# Minibinder variants against a PadR transcription regulator

The target was the transcription regulator PadR N-terminal domain-containing protein from Actinomycetes.

Target sequence: MTGTLSGVALQEPTFFILTALADQPLHGYGVMQAVGELSGGRLRLRAGTLYAALDRLADDGLVVVDREEAVDGRLRRYYRLTDHGVVELQAEVDRLRANASLAAARLRKAGRLRPAPGGVG

Starting binder: MFDFLDFFFSEENREKLEEFVEDQFGDHPKLLELYNKGKNLFEKVELFKSVYDGGASEYSKKEARIIRNFYFFLSDLYDAFEEYLKENQ

Folding the sequences together gives this model.
Amino acid sequence: MTGTLSGVALQEPTFFILTALADQPLHGYGVMQAVGELSGGRLRLRAGTLYAALDRLADDGLVVVDREEAVDGRLRRYYRLTDHGVVELQAEVDRLRANASLAAARLRKAGRLRPAPGGVG
Amino acid sequence: MFDFLDFFFSEENREKLEEFVEDQFGDHPKLLELYNKGKNLFEKVELFKSVYDGGASEYSKKEARIIRNFYFFLSDLYDAFEEYLKENQ
């Protein structure tokens, strides 16, 4: 249930799924599209990968069904982050920022750092 | 609410659907098994609809919920399958 809460990195597909859901609830195909866009085309989630991840995230209490509604003659199920899912994603953001800052500092000290694209100081 | 399933499982789309399912679930054998079980139930479409609506007295509430969840699973796949068909015309 909570084996990934702190000190342990999220798997990359999990990170992008949670990130995709951070902005708004999405149905399954919408999540697949968002992950592709957010990853700059590096990740193309197959449906099998998506559902295994959503099932695990729901079991862990990070994601829940937001609503079911009729669209184009069929029902769609939308997923959203829980409060716990938001906390977990924020923890991963903090971990990534700390690691990036550490690496950048070591590169800067060595005179090898490329300027950050649009980063905050 | 079920018409997209007739399109999804149509004989016209059978070969493309089989290719799509292998592409999407080939590395997840337990999910492929679940898909195939749901597909077999759909081949008895009136039973599928009855279980979905909770009207089949020989099925439990848990089984009806599983069929309802399978419906939403297929609803999500339908969007991906439509995109797959466009890319592979």

Every structure and outcome here came from computational prediction, not from an assay.

## Round 1: Ser75Tyr and Tyr78Glu

In the binder's fourth helix, Ser75 hydrogen-bonded to target Arg74 and the backbone of target Leu75, while Tyr78 lay against that arginine. Changing both was predicted to weaken binding sharply, and no reliable pose emerged. Tyrosine may have been too bulky so near the target strand, or the ring at 78 may have been missed.

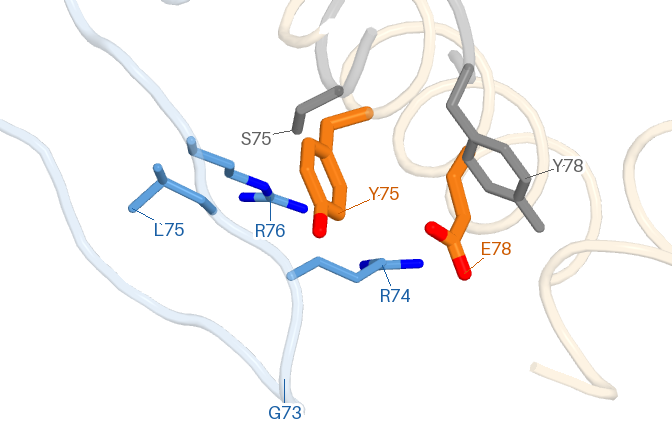
Ser75Tyr and Tyr78Glu near target Arg74 and Leu75, with old side chains gray, new ones orange and target residues blue. Dashes in these pictures mark polar contacts in a single prediction; a bond that most other predictions lack is treated as absent in the text.

## Round 2: Asp76Lys and Tyr78Phe

Binder Asp76 hydrogen-bonded to the target's Tyr51 and Gly28 backbone, and Tyr78 touched target Arg74. Predicted binding became much weaker, with no dependable pose. Since phenylalanine kept the ring, the likelier cause was lysine, which reverses aspartate's charge and cannot accept its hydrogen bonds.

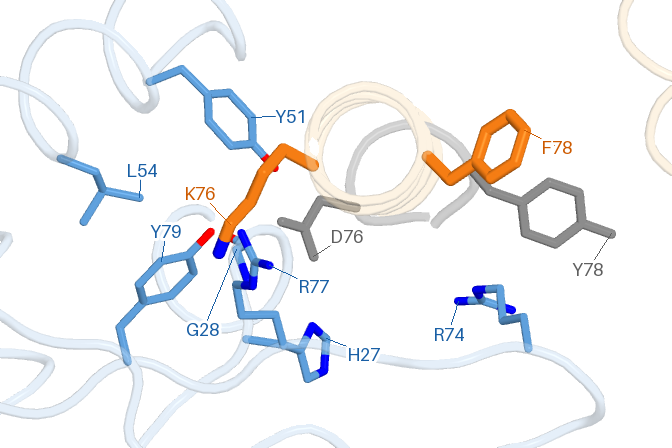
Asp76Lys and Tyr78Phe laid onto the parent's pose, near target Gly28, Tyr51 and Arg74.

## Round 3: His28Thr and Phe72Glu

His28, in a binder loop, touched target Gly48 and Thr49, while Phe72 rested on target Glu68, Leu75, Arg76 and Arg77. The pair was predicted to weaken binding and left the placement uncertain. Glutamate probably covered that patch poorly and may have been repelled by target Glu68.

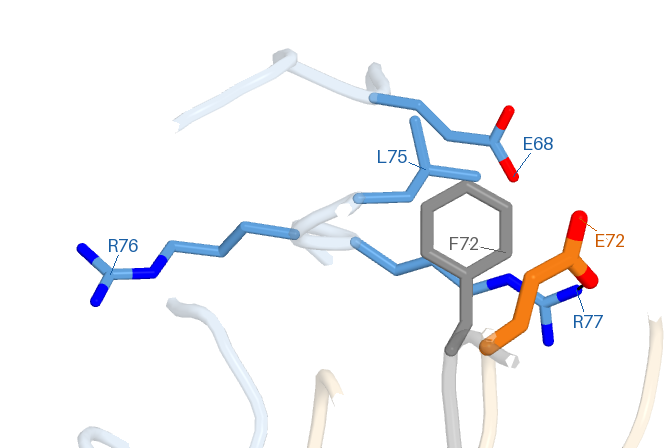
Phe72Glu beside target Glu68, Leu75, Arg76 and Arg77.

## Round 4: Tyr71Thr and Asp79Met

Binder Tyr71 touched target Leu75 and hydrogen-bonded to its backbone. Asp79 met target Tyr29 and formed salt bridges with target Arg74 and Arg76. Modelled binding weakened, without a trustworthy pose. Removing a negative charge beside two arginines was a plausible cause, though threonine could also have contributed.

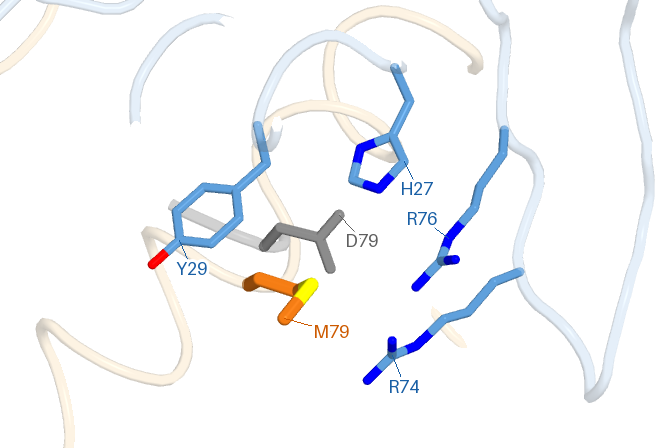
Asp79Met among target His27, Tyr29, Arg74 and Arg76.

## Round 5: Phe25Ile and Tyr71Ile

Phe25, in the binder's first helix, lay on target Ala47 and Gly48, and Tyr71 engaged target Leu75. Two isoleucines were predicted to leave binding about unchanged, so the parent stayed.

Ile25 only grazed target Gly48, while Ile71 still touched target Leu75 without the hydrogen bond. Binder Glu82 gained a salt bridge to target Arg74, which lost contacts from Met1 and Ser75. Neither ring seemed essential here.

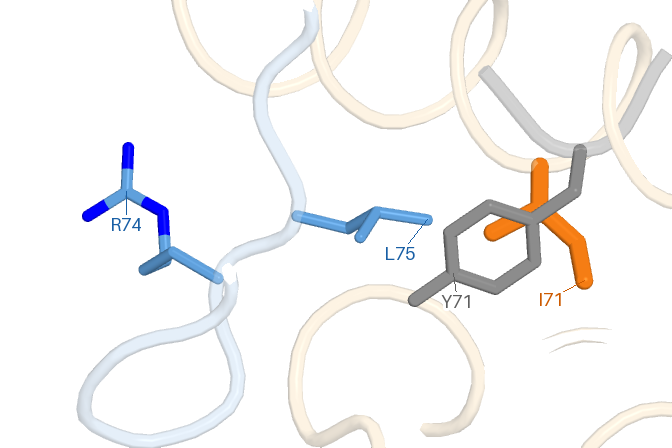
Tyr71Ile next to target Arg74 and Leu75.

## Round 6: Leu31Ile and Ser75Glu

Leu31, in the binder's second helix, touched target Gly48, and Ser75 hydrogen-bonded to target Arg74 and Leu75. These changes were predicted to weaken binding, and the pose was unresolved. As with tyrosine in round 1, a larger residue at 75 may not have fitted, although neither round changed it alone.

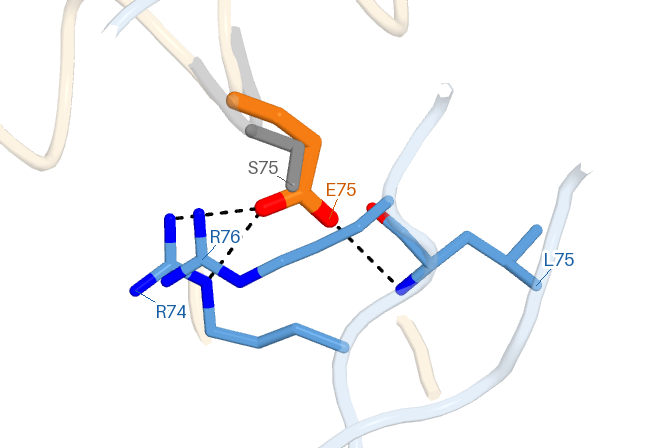
Ser75Glu alongside target Arg74, Leu75 and Arg76.

## Round 7: Arg68Lys and Asp79Glu

Binder Arg68 paired with target Glu68 but sat near the similarly charged target Arg77. Asp79 bridged target Arg74 and Arg76 and touched target Tyr29. Together the changes were predicted to strengthen binding, and both entered the new parent.

Glu79 kept those partners and added a hydrogen bond to target His27. Lys68 made no stable contact, and binder Phe25 lost its packing. Glutamate's longer reach may have helped, as may reduced repulsion at 68.

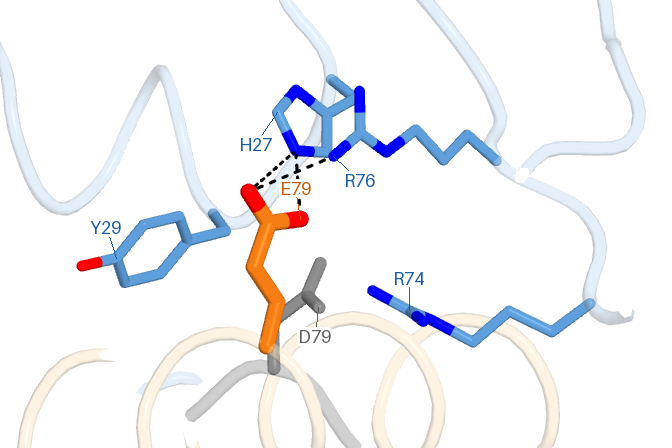
Asp79Glu with target His27, Tyr29, Arg74 and Arg76.

## Round 8: Asn69His and Leu77Val

In the new parent, Asn69 touched target Tyr51 and hydrogen-bonded to target Asp55 and Arg77, while Leu77 contacted target Ala47. The prediction was weaker binding, with no settled pose. Histidine may have fitted awkwardly, or the shorter valine may have left a gap.

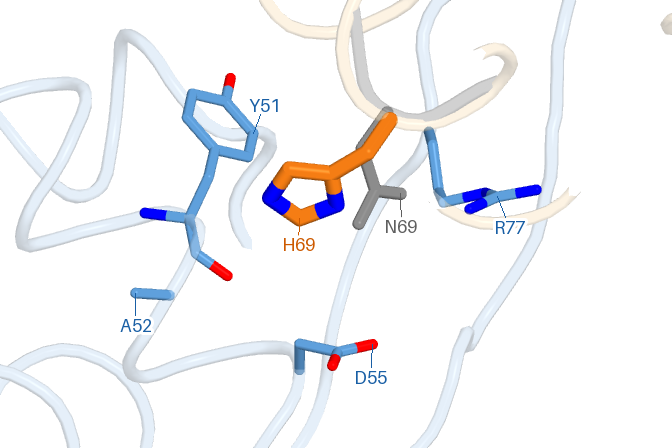
Asn69His near target Tyr51, Asp55 and Arg77.

## Round 9: Phe4Val and Phe72Tyr

Phe4, in the binder's opening loop, leaned on target Arg74, while Phe72 covered target Glu68 and Leu75 through Arg77. This combination was predicted to weaken binding greatly. With no credible pose, lost packing at 4 could not be separated from a poorly accommodated hydroxyl at 72.

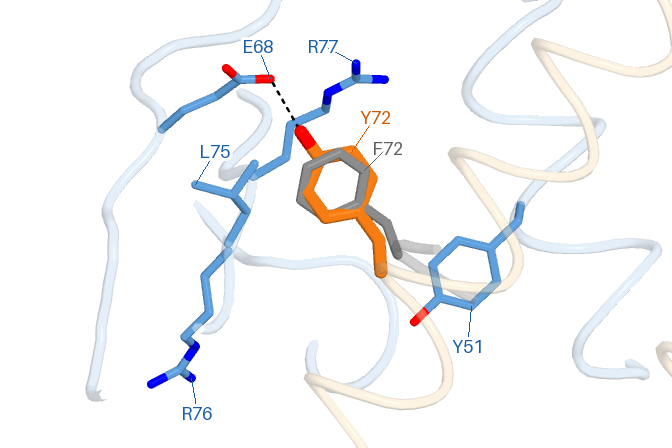
Phe72Tyr among target Tyr51, Glu68, Leu75 and Arg77.

## Round 10: His28Tyr and Tyr71Thr

Binder His28 touched target Gly48, and Tyr71 contacted target Leu75. Computed binding weakened steeply, and the binder could not be placed reliably. Isoleucine had been tolerated at 71, so threonine may have offered too little nonpolar surface. Crowding by tyrosine at 28 was also possible.

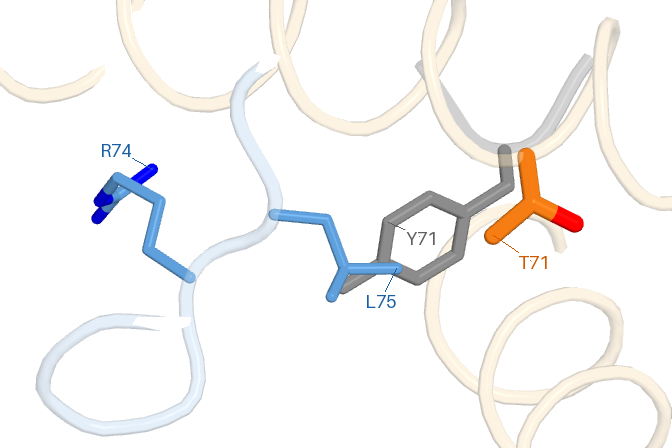
Tyr71Thr beside target Arg74 and Leu75.

## Round 11: Asp76Thr and Tyr78Trp

In this parent, Asp76 hydrogen-bonded to the target's Tyr51 and Tyr29 backbone, while Tyr78 rested on target Arg74. The changes were predicted to weaken binding severely and gave no clear pose. A carboxylate suits the exposed backbone amides at the start of a target helix, and threonine probably substituted poorly. Tryptophan's bulk may have added to the cost.

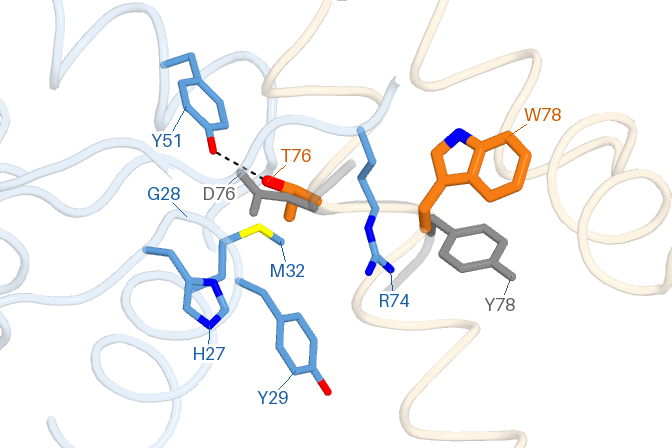
Asp76Thr and Tyr78Trp near target Gly28, Tyr29, Tyr51 and Arg74.

## Round 12: Asn69Ile and Leu77Tyr

Binder Asn69 contacted target Tyr51, Asp55 and Arg77, and Leu77 touched target Ala47. Predicted binding held roughly steady, and the parent was kept.

Ile69 retained only target Tyr51, whereas Tyr77 spread across target Gly28, Tyr29, Met32, Ala47 and Leu50. The added packing may have offset hydrogen bonds lost at binder positions 69, 75 and 76.

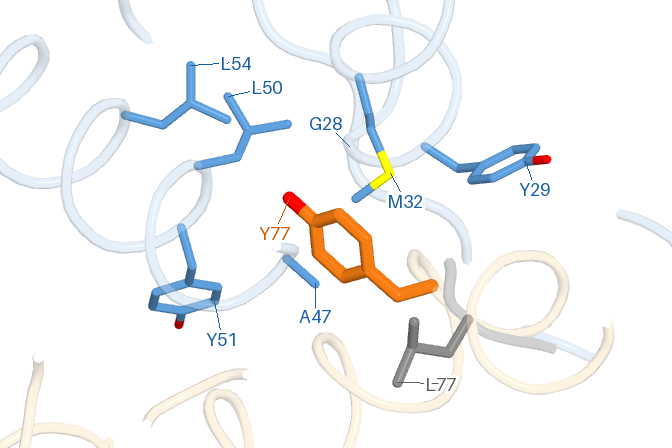
Leu77Tyr with target Gly28, Tyr29, Met32, Ala47 and Leu50.

## Round 13: Leu31Val and Ala80Gly

Binder Leu31 only brushed target Gly48, and Ala80 sat against target Tyr29. Shortening both was predicted to weaken binding markedly, leaving no reliable pose. Such modest contacts hardly explained the size of the effect, but glycine and valine may have destabilized their helices.

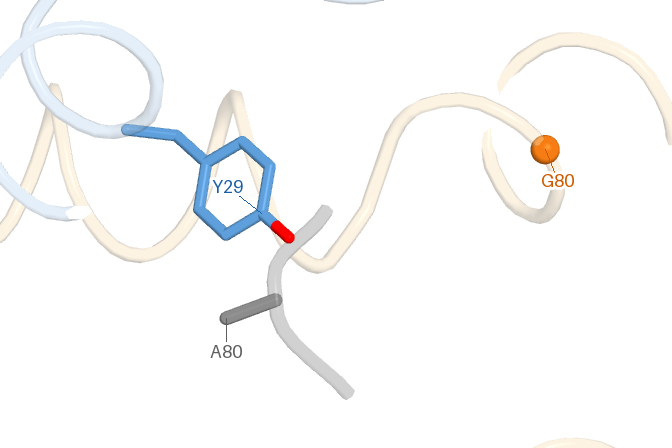
Ala80Gly laid onto the parent's pose, beside target Tyr29.

## Round 14: Met1Gln and Phe72Tyr

Binder Met1 touched target Ala70, Gly73, Arg74 and Leu75. Phe72 covered its strand patch and made a backbone hydrogen bond to target Tyr51. Binding was predicted to weaken.

Gln1 merely skimmed target Gly73. Tyr72 kept the packing but lost the hydrogen bond, and binder Tyr71 and Ser75 each lost one too. Taken with round 9, this suggested that the added hydroxyl disturbed the fit, though it was never tried alone.

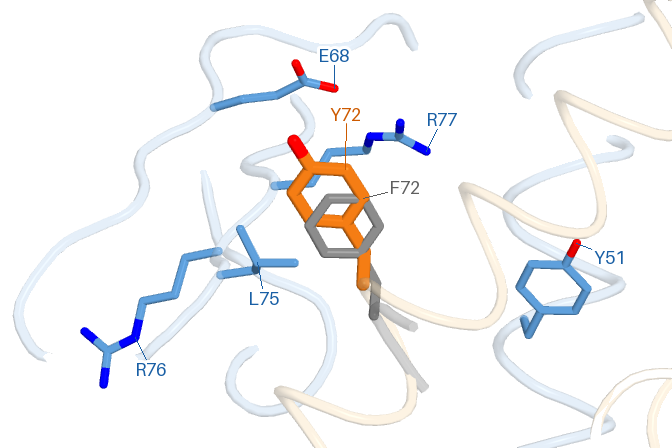
Phe72Tyr near target Tyr51, Glu68 and Leu75 through Arg77.

## Round 15: Lys16Gln and Asp53Ile

Neither Lys16, in the binder's first helix, nor Asp53, in its third, had a lasting target contact. Replacing them was predicted to strengthen binding greatly, and both changes passed into the parent.

The pose shifted. Gln16 nestled against target Met32, Arg46 and Ala47 and hydrogen-bonded to the backbone of target Leu45 and Ala47, while Ile53 scarcely reached target Leu75. Binder Glu12 and Glu19 gained salt bridges to target Arg44, and Asn13 bonded to target Tyr29, as Met1, Phe4 and Gln24 gave up contacts. A neutral amide could probably settle against this arginine-rich loop where lysine was repelled, though Ile53 may have shared the credit.

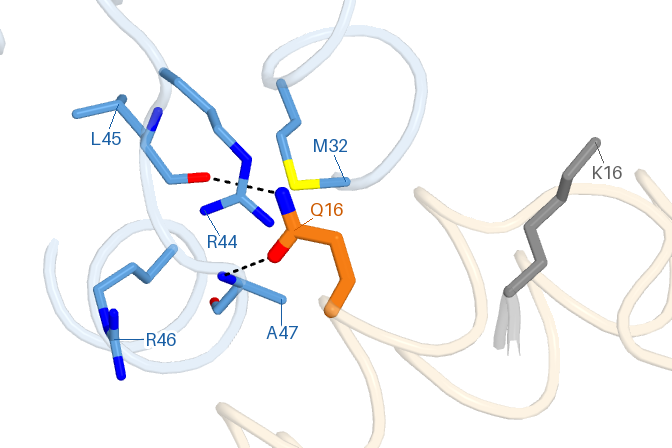
Lys16Gln near target Met32 and Arg44 through Ala47, with the old binder laid onto the new pose.

## Round 16: Gln16Lys and Lys68Glu

Binder Gln16 held the target loop's backbone, and Lys68 now paired with target Asp55, close to target Arg77. The variant was predicted to bind much more weakly.

Binder Glu68 formed a salt bridge with target Arg77, but Lys16 had no steady partner, and the pose moved, breaking the first helix's links to target Arg44 and Tyr29. One new charge pair apparently could not replace that network.

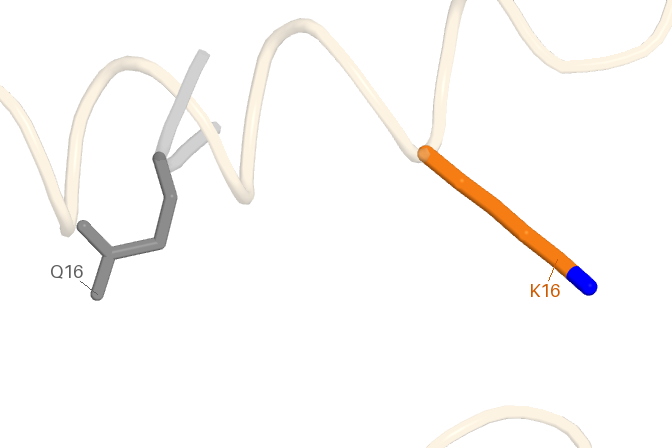
Gln16Lys with the old binder laid onto the new pose and no target residue close enough to draw.

## Round 17: Gln24Glu and Glu82Lys

Binder Gln24 touched target Gly48, while Glu82 paired with target Arg74 near target Asp72. These changes were predicted to weaken binding substantially.

In a shifted pose, Glu24 contacted the target's Arg46 and Ala47 backbone, but Lys82 faced the positive target Arg74. Binder Glu12, Asn13 and Gln16 lost contacts. Repulsion at 82, or Glu24 favoring another placement, may have displaced the first helix even with Gln16 present.

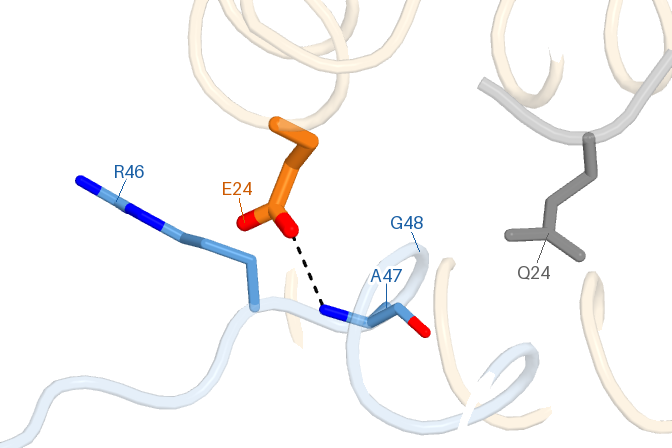
Gln24Glu near target Arg46, Ala47 and Gly48, with the old binder laid onto the new pose.

## Round 18: Gln16Lys and Gly54Asn

Binder Gln16 engaged target Met32 and Leu45 through Ala47, whereas Gly54, in the third helix, had no regular target partner. Modelled binding weakened sharply.

Neither new residue made steady contact, and the pose again shifted, losing the links to target Arg44 and Tyr29 seen in round 15. Two similar results with different accompanying changes pointed to lysine at 16 as the main cause.

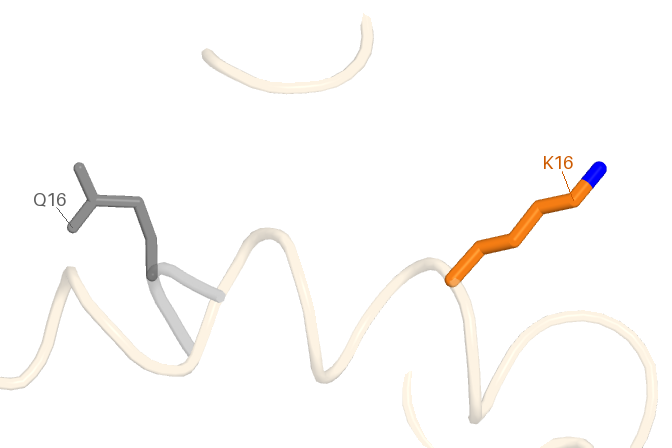
Gln16Lys with no target residue in drawing range, the old binder laid onto the new pose.

## What the predictions favored

The best design came from round 15 and carried Lys16Gln, Asp53Ile, Arg68Lys and Asp79Glu. It was predicted to bind far more strongly than the start, with a confidently modelled interface.

Final binder: MFDFLDFFFSEENREQLEEFVEDQFGDHPKLLELYNKGKNLFEKVELFKSVYIGGASEYSKKEARIIKNFYFFLSDLYEAFEEYLKENQ

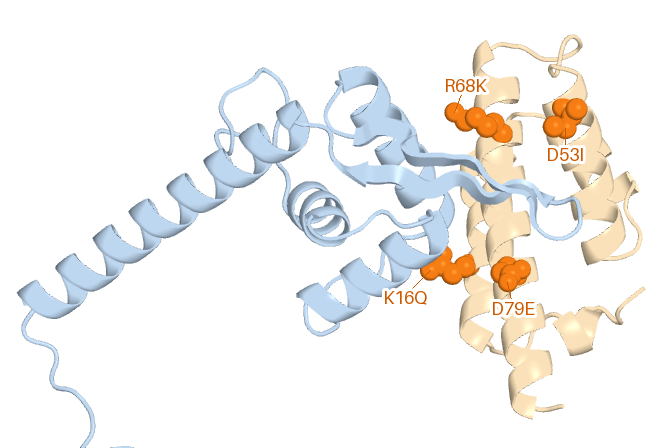
The final complex, with the target pale blue, the binder pale orange and side chains that differ from the start as orange spheres.

Two binder helices carried most of the interface. On the first, the predictions favored neutral Gln16 bonding to the target backbone, with acidic Glu12, Glu15, Glu19 and Asp23 facing target Arg44 and Arg46. Those acids were never varied.

On the fourth, they favored phenylalanine at 72 against the target strand, a small polar residue at 75, aspartate at 76 for the target's Tyr51 and Gly28–Tyr29 backbone, and glutamates at 79 and 82 beside target Arg74. Tyr78 and Ala80 supplied packing, while 69, 71 and 77 tolerated some hydrophobic replacements.

Because changes always came in pairs, advice on single positions remained an inference. The predictions argued against lysine at 16, 76 or 82, larger residues at 75, threonine at 71 or 76, glutamate or tyrosine at 72, losing the acid at 79, and glycine at 80.